# Editing a minibinder against peptide-methionine (R)-S-oxide reductase

The target was peptide-methionine (R)-S-oxide reductase, with the sequence: MKRRYLLEAGAVMFGTVWLSNYLLRKPKVMTAAKNNEFEIAKTQEEWRTTLTPEQFRVLRQHGTERAGTSPLDKQYAAGQYLCAGCDLPLFTSETKFNSGTGWPSFYDPIEGAIATTVDKSFFMTRVEVHCSRCGGHLGHVFNDGPKPTGKRYCMNGVALKFVAS

The starting binder, and first baseline, was: QRERIREIIEIIIRIIILATLIRIVKRRLKAAGGKDPKLQKELDDLYYDLNQEKAALRRVMAQ

The predicted pose of the binder on its target:
Amino acid sequence: MKRRYLLEAGAVMFGTVWLSNYLLRKPKVMTAAKNNEFEIAKTQEEWRTTLTPEQFRVLRQHGTERAGTSPLDKQYAAGQYLCAGCDLPLFTSETKFNSGTGWPSFYDPIEGAIATTVDKSFFMTRVEVHCSRCGGHLGHVFNDGPKPTGKRYCMNGVALKFVAS
Amino acid sequence: QRERIREIIEIIIRIIILATLIRIVKRRLKAAGGKDPKLQKELDDLYYDLNQEKAALRRVMAQ
Repeated sequence: MKRRYLLEAGAVMFGTVWLSNYLLRKPKVMTAAKNNEFEIAKTQEEWRTTLTPEQFRVLRQHGTERAGTSPLDKQYAAGQYLCAGCDLPLFTSETKFNSGTGWPSFYDPIEGAIATTVDKSFFMTRVEVHCSRCGGHLGHVFNDGPKPTGKRYCMNGVALKFVAS
Repeated sequence: QRERIREIIEIIIRIIILATLIRIVKRRLKAAGGKDPKLQKELDDLYYDLNQEKAALRRVMAQ
């Protein structure tokens, strides 16, 4: 439970770090900075009681569901996608598209619904996306998406709840 | 054109790194009897990243 894991090494240390020292040290947890600044804050026990085990693993423990396992990946009916943790509307069906990744994908969020954190490793950078109300982990955003935004919000389906309109 | 080729090369390099790391983590997970939640999480995260890079490659190749 040490929260001191801070940094990845630069490209110069690629050979030494990826070899074994980097993997054995596991400096990955720094990106989970939930500072209790969210409108909805529950204890881990409260979240565990109200969420399914898979929802909890993703929303609260930064887990990732496996590709192609979410029924929401192929959901295209008109409606809204809410945070499964707090019911905040996050995306509308109008922005959903088939990314071919096996995760439900959107090119634009509802304004103000999400927040981001930069998530670095030694060989790549990702931009983490979480619910702005409860801080629940949702997925990541990429710049290889379709017009009009060029963005691809690649979300864990288990972190979402679909409400048909 | 030169920017597109550079992007393709960078994606391919990351895919090779990810494939190598997946093999390493899978071997470690098997050695642990398949029941190490931390190694399983690392494996899940690596597959997620690999799928993103494959999708990026498909889009760049289709341009």

All structures and binding outcomes described here were computed, and none was measured.

## The target's Phe123 patch and Asp144 loop

The first candidate combined Leu21Arg and Gln40Met. In the binder's first helix, Leu21 lay against the target's Phe123, while Gln40, in the second helix, had no consistent partner. Predicted binding was much weaker, and the baseline stood. The binder could not be placed reliably. A charged side chain may have suited the aromatic patch poorly, although the edits were not tested separately.

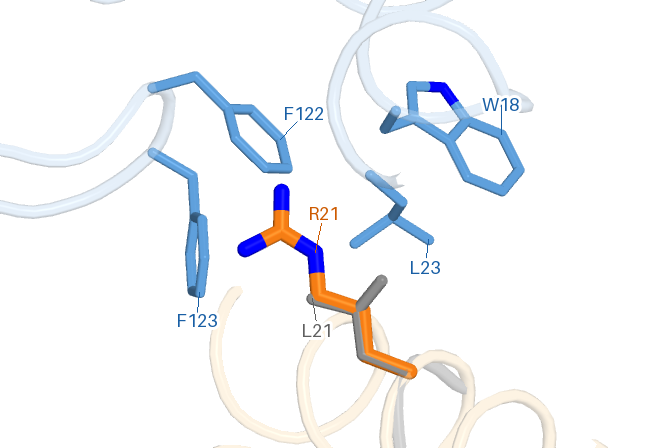
Leu21Arg overlaid on the earlier pose, with the old side chain gray, the new one orange and the target's Trp18, Leu23, Phe122 and Phe123 blue. In every panel, a dashed line is a polar contact in that particular model; a bond that most other predictions lack is treated as absent in the text.

Asp44Trp and Arg59Asn both altered the second helix. Asp44 had grazed the target's Arg57 and Thr64. Arg59 had formed a salt bridge and a backbone hydrogen bond with the target's Asp144, while lying near the like charge of its Arg152. The pair was predicted to be harmful and was dropped. The pose became uncertain, leaving open whether the bulky indole or the lost salt bridge mattered more.

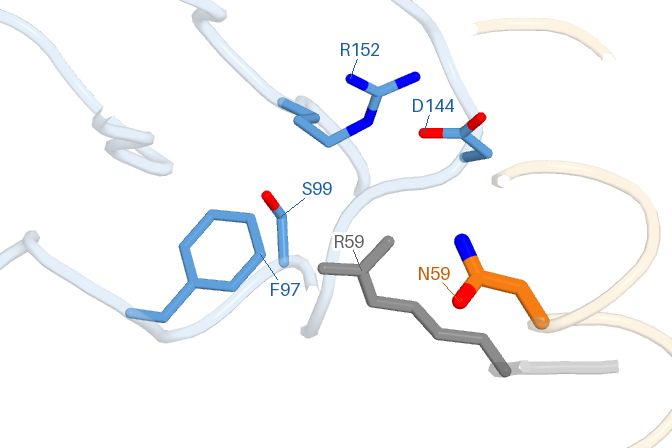
Arg59Asn beside the target's Asp144 and Arg152.

The next candidate carried Ile24Tyr and Gln52Phe. Ile24 had made no lasting contact, whereas Gln52 rested on the target's Phe142 and hydrogen-bonded to its Arg152. Predicted binding was greatly reduced, so neither edit was kept. No dependable pose emerged, but a phenyl ring cannot replace an amide as a hydrogen-bond acceptor, which may have contributed.

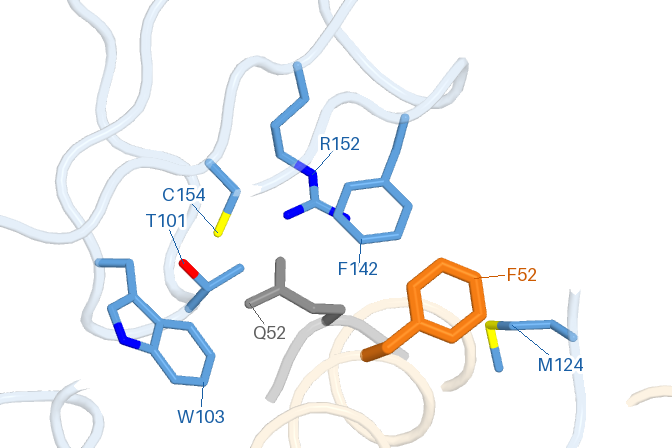
Gln52Phe near the target's Phe142 and Arg152.

Arg59His changed only the arginine that paired with the target's Asp144 near its Arg152. This candidate was predicted to bind far more tightly and became the baseline. His59 stayed against Asp144 without the salt bridge. The pose shifted: the binder's Ala56 backbone hydrogen-bonded to Asp144 and its Arg14 reached the target's Phe123, although its Tyr48 lost a bond to the target's Cys154 backbone. A shorter, largely neutral side chain probably relieved repulsion from Arg152 while still covering the loop.

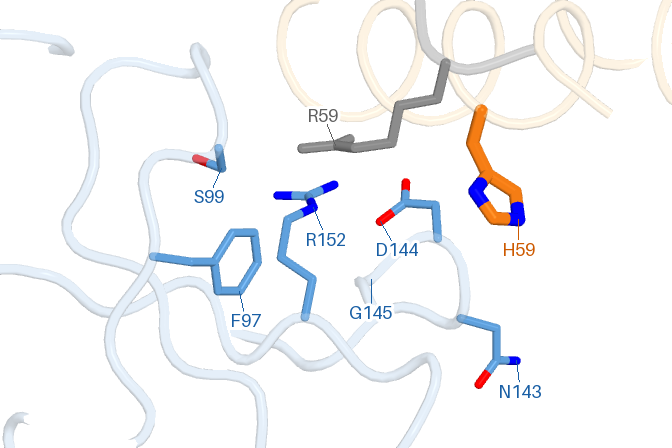
Arg59His with the target's Asn143, Asp144, Gly145 and Arg152.

## Around the target's Thr64, Trp103 and Phe123

Asp44Phe replaced a carboxylate that, in the new baseline, formed a salt bridge with the target's Arg66. The edit was predicted to destabilize the complex severely and was rejected. The binder had no well-defined placement, plausibly because an uncharged ring could not satisfy the arginine as the acid had.

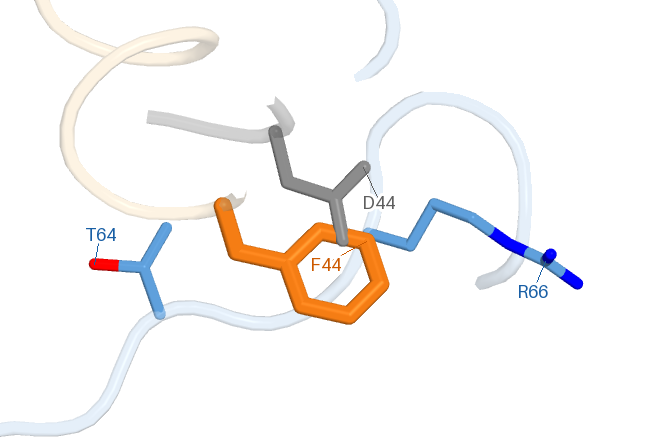
Asp44Phe next to the target's Thr64 and Arg66.

Tyr48Phe was paired with His59Arg. Tyr48 had nestled among the target's Thr64, Trp103, His140 and Cys154, hydrogen-bonding to His140, and His59 had covered its Asp144. Predicted binding was weaker, and the baseline was retained. In a shifted pose, Phe48 kept the ring contacts and added the target's Phe142, but made no hydrogen bonds. Arg59 again lay near the target's Arg152. Because this reversed the earlier gain, the loss could not be assigned to the missing hydroxyl alone.

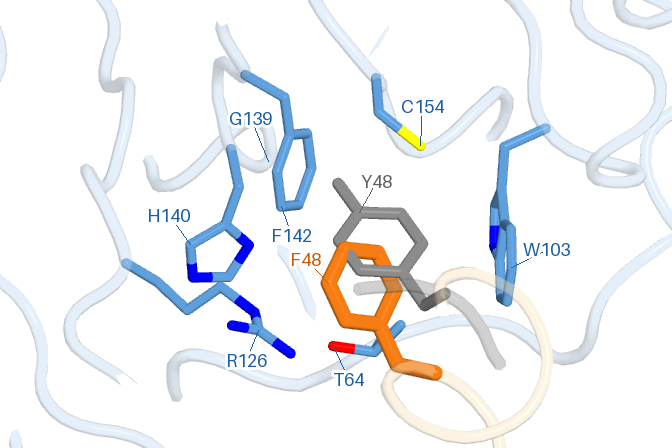
Tyr48Phe among the target's Thr64, Trp103, His140, Phe142 and Cys154.

Ile17Asp altered a first-helix residue that leaned on the target's Phe123. The candidate was predicted to bind more weakly and was set aside. Asp17 only brushed the target's Gly15, Trp18 and Phe123, while the binder's Leu21 gained the target's Leu19 and Tyr22. A short, charged side chain was probably a poor cover for this hydrophobic surface.

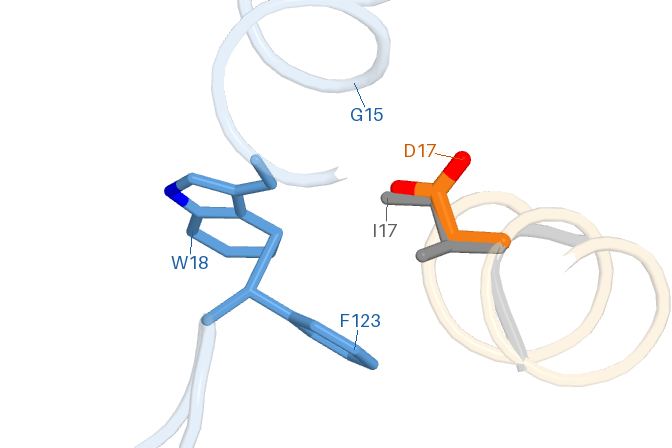
Ile17Asp near the target's Gly15, Trp18 and Phe123, with the old binder overlaid on the new pose.

Ile24Phe and Tyr48Glu came together. Ile24 had touched the target's Thr16, and Tyr48 had filled the pocket by its Trp103 and His140. Predicted binding fell sharply, and both edits were discarded. The model settled on no clear arrangement. Exchanging the ring for a carboxylate, which is costly to bury, was the likelier cause, though it was not isolated.

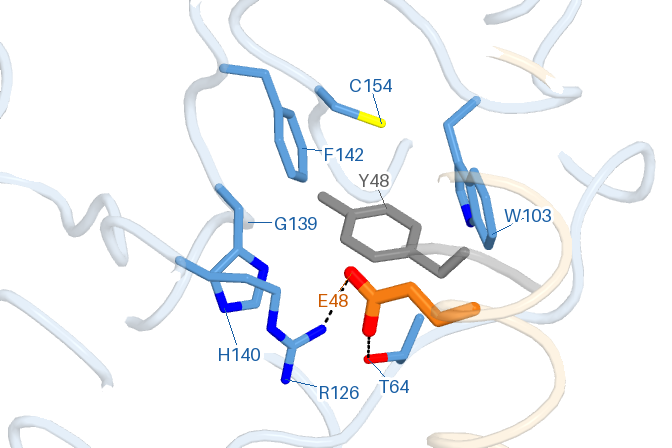
Tyr48Glu with the target's Thr64, Trp103, Arg126 and His140.

## The target's Met124 and its surroundings

Asp49Ala and Gln52Asn each shortened a side chain in the second helix. Asp49 had contacted the target's Met124 and formed a salt bridge with its Arg126, while Gln52 had engaged its Phe142 and Arg152. Predicted binding was improved, and the baseline took on both edits. Ala49 scarcely reached the old partners, but Asn52 preserved the glutamine's interactions. The binder's Asp45 gained the target's Phe122, and its Tyr48 and Asn51 hydrogen-bonded to the target backbone at Cys154 and Thr101, respectively. The smaller side chains may together have let the helix seat more closely.

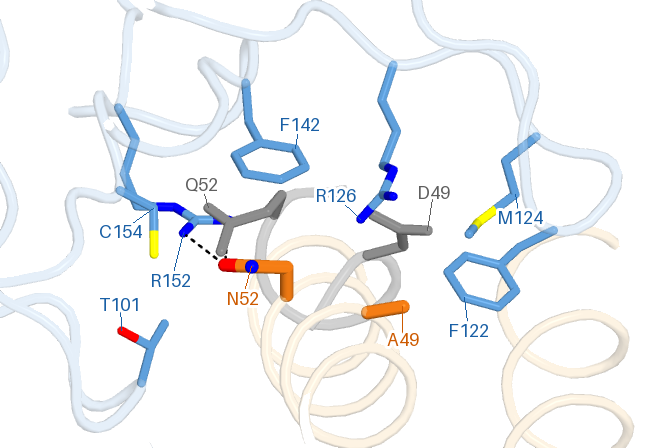
Gln52Asn and Asp49Ala with the target's Met124, Arg126, Phe142 and Arg152.

Another candidate joined Ile13Val to Glu53Pro. Ile13 had no regular partner, and Glu53 lay along the target's Met124. The combination was predicted to be very harmful and went no further. Its pose was unresolved. Proline lacks the backbone hydrogen that a helix needs, so it may have distorted the stretch carrying the binder's Tyr48 and Asn52.

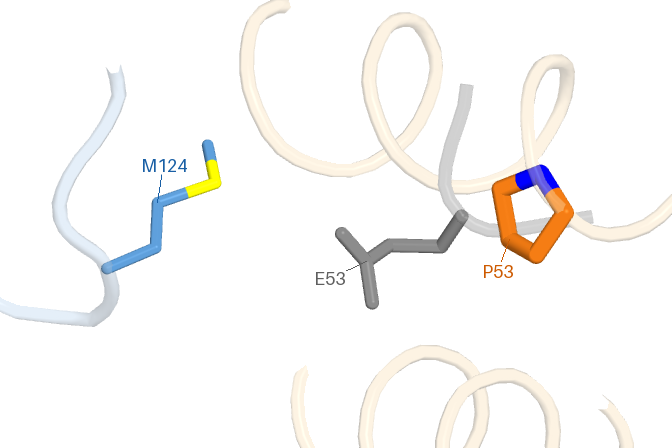
Glu53Pro beside the target's Met124.

Arg14Gly was tested with Glu42Arg. Arg14 had stretched across the target's Phe123 and Met124, whereas Glu42 had no persistent contact. Predicted binding was essentially unchanged, as was the baseline. Gly14 only skimmed Phe123 and Arg42 found no stable partner, suggesting that the long side chain at position 14 had contributed little.

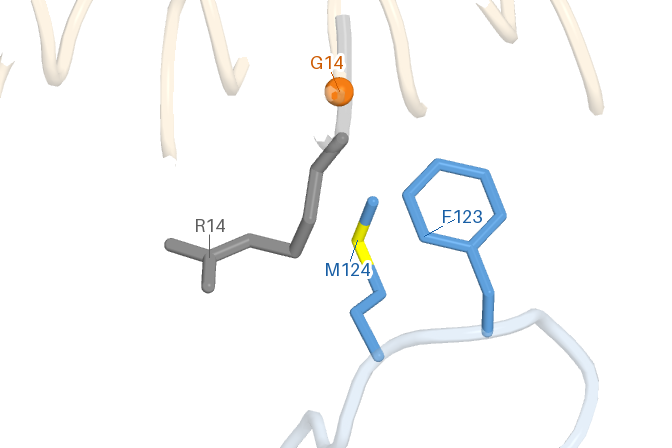
Arg14Gly by the target's Phe123 and Met124.

Tyr48Arg and Ala55Ser followed. Tyr48 had occupied its pocket, bonded to the backbone of the target's His140 and Cys154, and Ala55 had been just within reach of the target's Thr101, Asp144 and Arg152. The candidate was predicted to bind far more weakly and was not adopted. No trustworthy pose was obtained. Arginine probably matched the tyrosine's pocket poorly and brought positive charge near the target's Arg126, although a role for the serine could not be excluded.

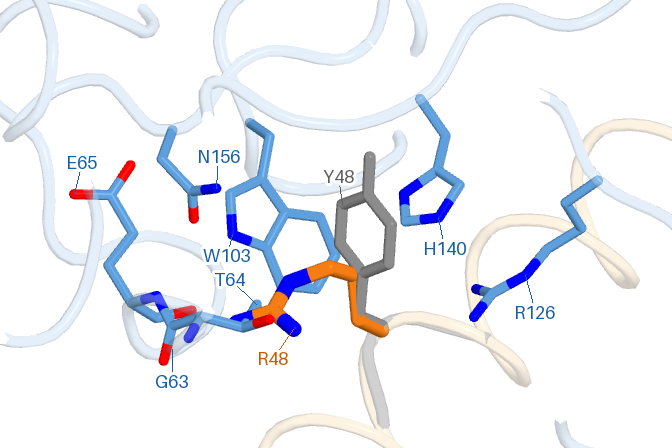
Tyr48Arg overlaid on the earlier pose, with the target's Thr64, Trp103, Arg126 and His140.

Arg14Trp and Glu42Ala returned to the arginine over the target's Phe123 and Met124 and to the unpartnered glutamate. They were predicted to be harmless but offered no gain, so the baseline remained. Trp14 covered the same target residues, and Ala42 met the target's Tyr22. The binder's Ile17 left Phe123 as its Leu21 gained the target's Gly15 and Trp18. Tolerance of both glycine and tryptophan implied that position 14 was permissive.

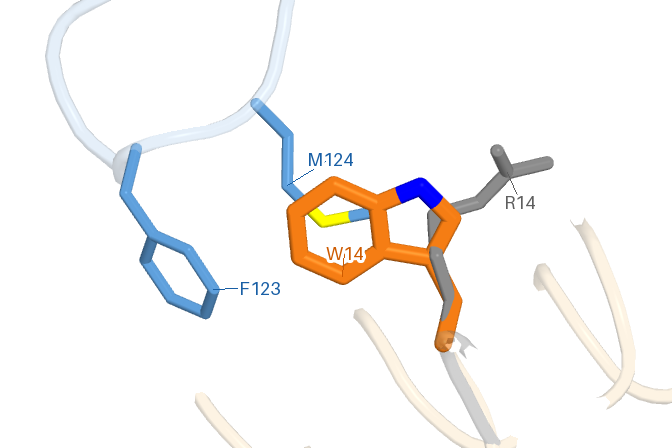
Arg14Trp against the target's Phe123 and Met124, with the old binder overlaid on the new pose.

## The target's Arg57, Arg66 and Ser99 loop

Asp44Phe was tried again on the current baseline, where Asp44 still paired with the target's Arg66. Predicted binding was much weaker, and the aspartate stayed. Phe44 lay against Arg66, but the pose shifted and the binder's Arg14 and Ile17 lost contact with the target's Phe123. Stacking a ring on the arginine apparently could not substitute for a salt bridge.

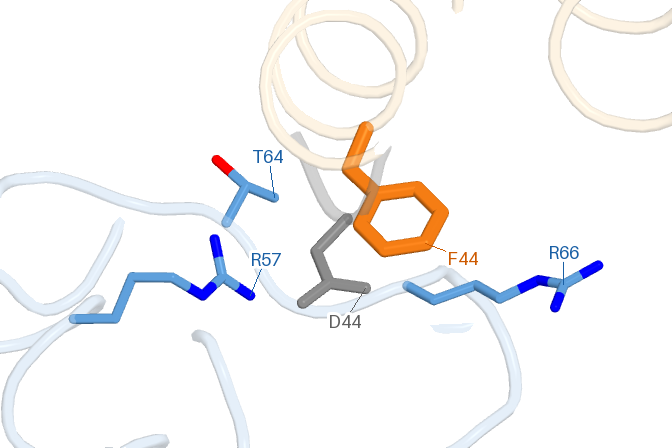
Asp44Phe with the target's Arg57, Thr64 and Arg66.

The next edits were Lys41Asn and Ala55Arg. Lys41 had hydrogen-bonded to the backbone of the target's His62, and Ala55 had only grazed its Thr101, Asp144 and Arg152. The pair was predicted to stabilize the complex and entered the baseline. Asn41 hydrogen-bonded to the target's Arg57. Arg55 extended along the target's Ser99, Thr101 and Arg152, bonding to the backbone of Ser99 and Asp144. The binder's Leu18 and Leu21 also gained the target's Phe122, though some hydrogen bonds elsewhere were lost. The new contacts may have outweighed repulsion between Arg55 and Arg152, but the benefit could not be divided between the edits.

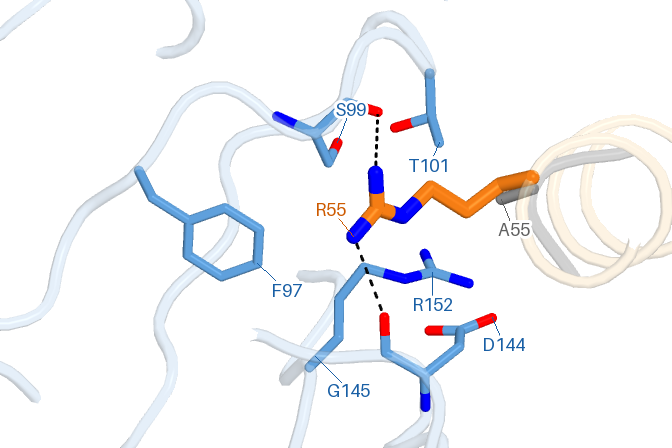
Ala55Arg among the target's Ser99, Thr101, Asp144 and Arg152.

Asn52Tyr was combined with Arg55Gln. Asn52 had touched the target's Phe142 and bonded to its Arg152, while Arg55 had linked its Ser99 and Asp144 loops. Predicted binding was greatly reduced, and the baseline held. Tyr52 contacted the target's Met124 and Phe142 but made no bond to Arg152, and Gln55 retained only the target's Thr101. The binder's His59 also lost a hydrogen bond to the Asp144 backbone. The added hydrophobic contact seemingly failed to repay the loss of this polar network.

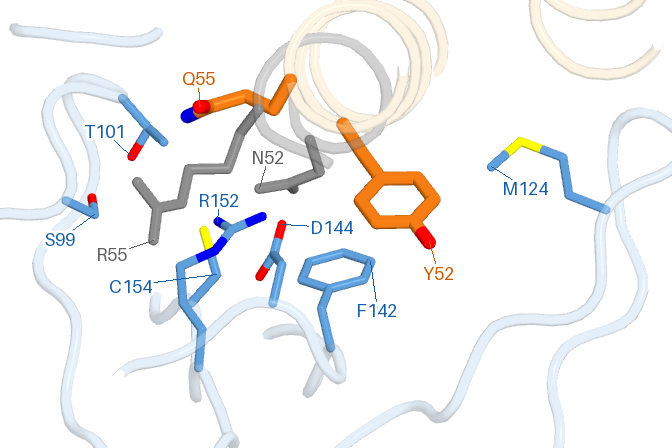
Arg55Gln and Asn52Tyr with the target's Ser99, Thr101, Met124, Phe142, Asp144 and Arg152.

Arg55Lys and Arg58His changed the same loop-linking arginine and a neighbor that lightly touched the target's Ser99 and Gly100. Predicted binding was about the same, and neither edit was carried forward. Lys55 kept the bond to the Ser99 backbone and the contacts with the target's Thr101 and Arg152, though not the bond to its Asp144. His58 had no steady partner. A long hydrogen-bond donor at position 55 thus appeared sufficient.

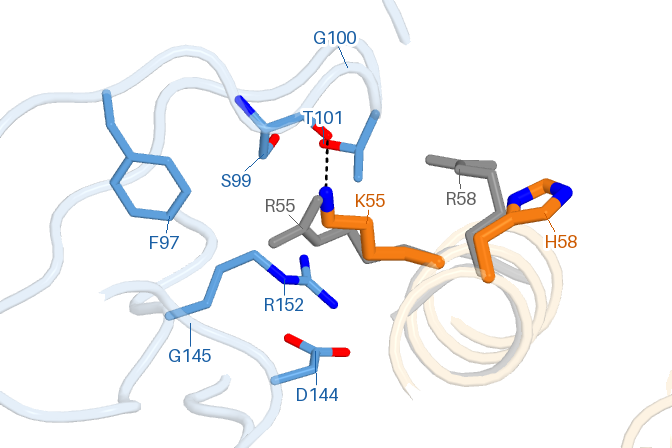
Arg55Lys and Arg58His near the target's Ser99, Gly100, Thr101 and Arg152.

## The target's Trp103 pocket and Leu19–Leu23 helix

Arg28Lys accompanied Tyr48Asp. Arg28 had rested on the target's Leu23 and bonded to its backbone, and Tyr48 had sat among the target's Thr64, Trp103, His140 and Cys154. The edits were predicted to destabilize the complex strongly and were abandoned. Lys28 lost its hold. Asp48 kept Thr64 and Trp103 and formed a salt bridge with the target's Arg126, but reached neither His140 nor Cys154. The new charge pair probably could not compensate for an underfilled pocket.

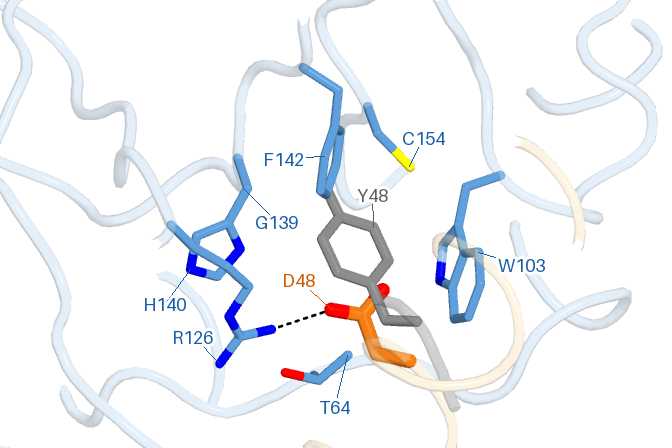
Tyr48Asp with the target's Thr64, Trp103, Arg126, His140 and Cys154.

Leu21Met and Arg28Met both lay in the first helix, where Leu21 had touched the target's Tyr22, Phe122 and Phe123, and Arg28 its Leu23. Predicted binding was effectively unchanged, leaving the baseline in place. Met21 kept the phenylalanines, Met28 made no lasting contact, and the binder's Ile17 slipped off Phe123. Methionine seemed an adequate hydrophobic substitute. Arg28's contact appeared dispensable, which pointed to position 48 as the source of the preceding candidate's loss.

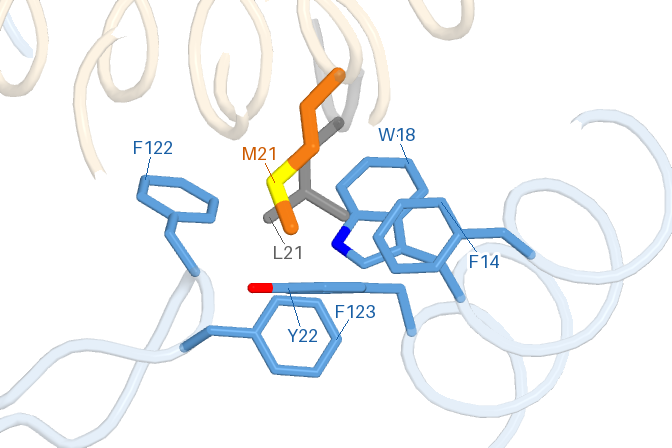
Leu21Met beside the target's Tyr22, Phe122 and Phe123.

## The interface as a whole

The best design carried Lys41Asn, Asp49Ala, Gln52Asn, Ala55Arg and Arg59His. It was predicted to bind far more tightly than the starting binder, with a confidently modelled interface. Its sequence was: QRERIREIIEIIIRIIILATLIRIVKRRLKAAGGKDPKLQNELDDLYYALNNEKRALRHVMAQ

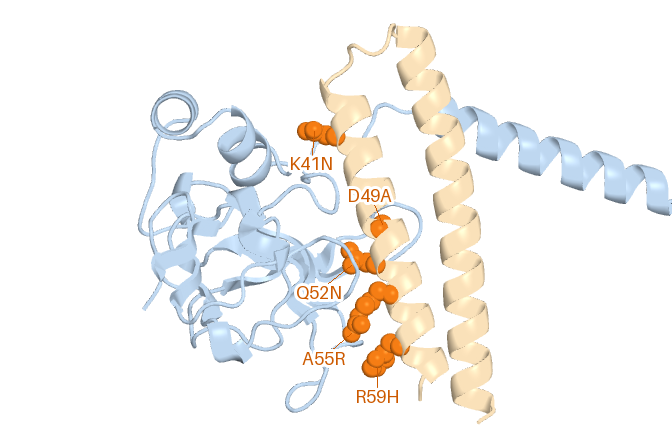
The final complex, with the target pale blue, the binder pale orange and side chains that differ from the start shown as orange spheres.

The predictions favored a second helix anchored by Tyr48, its ring lying among the target's Thr64, Trp103, His140 and Cys154 and its hydroxyl available for hydrogen bonding. Around this anchor, they favored an acid at binder position 44 facing the target's Arg57 and Arg66, and a small amide at 52 for its Phe142 and Arg152. A long donor, arginine or lysine, suited position 55 by the target's Ser99 loop, and histidine was preferred to arginine at 59 against its Asp144. Asn41 and Ala49 belonged to helpful pairs, but their individual value was not established.

On the first helix, the predictions favored hydrophobic side chains at 17 and 21 over the target's Phe122–Phe123 patch. Binder positions 14, 28, 42 and 58 tolerated substitution. The choices to avoid, as far as paired edits allowed a judgment, were charged residues at 17, 21 or 48, aromatic rings at 44 or 52, and proline within the second helix.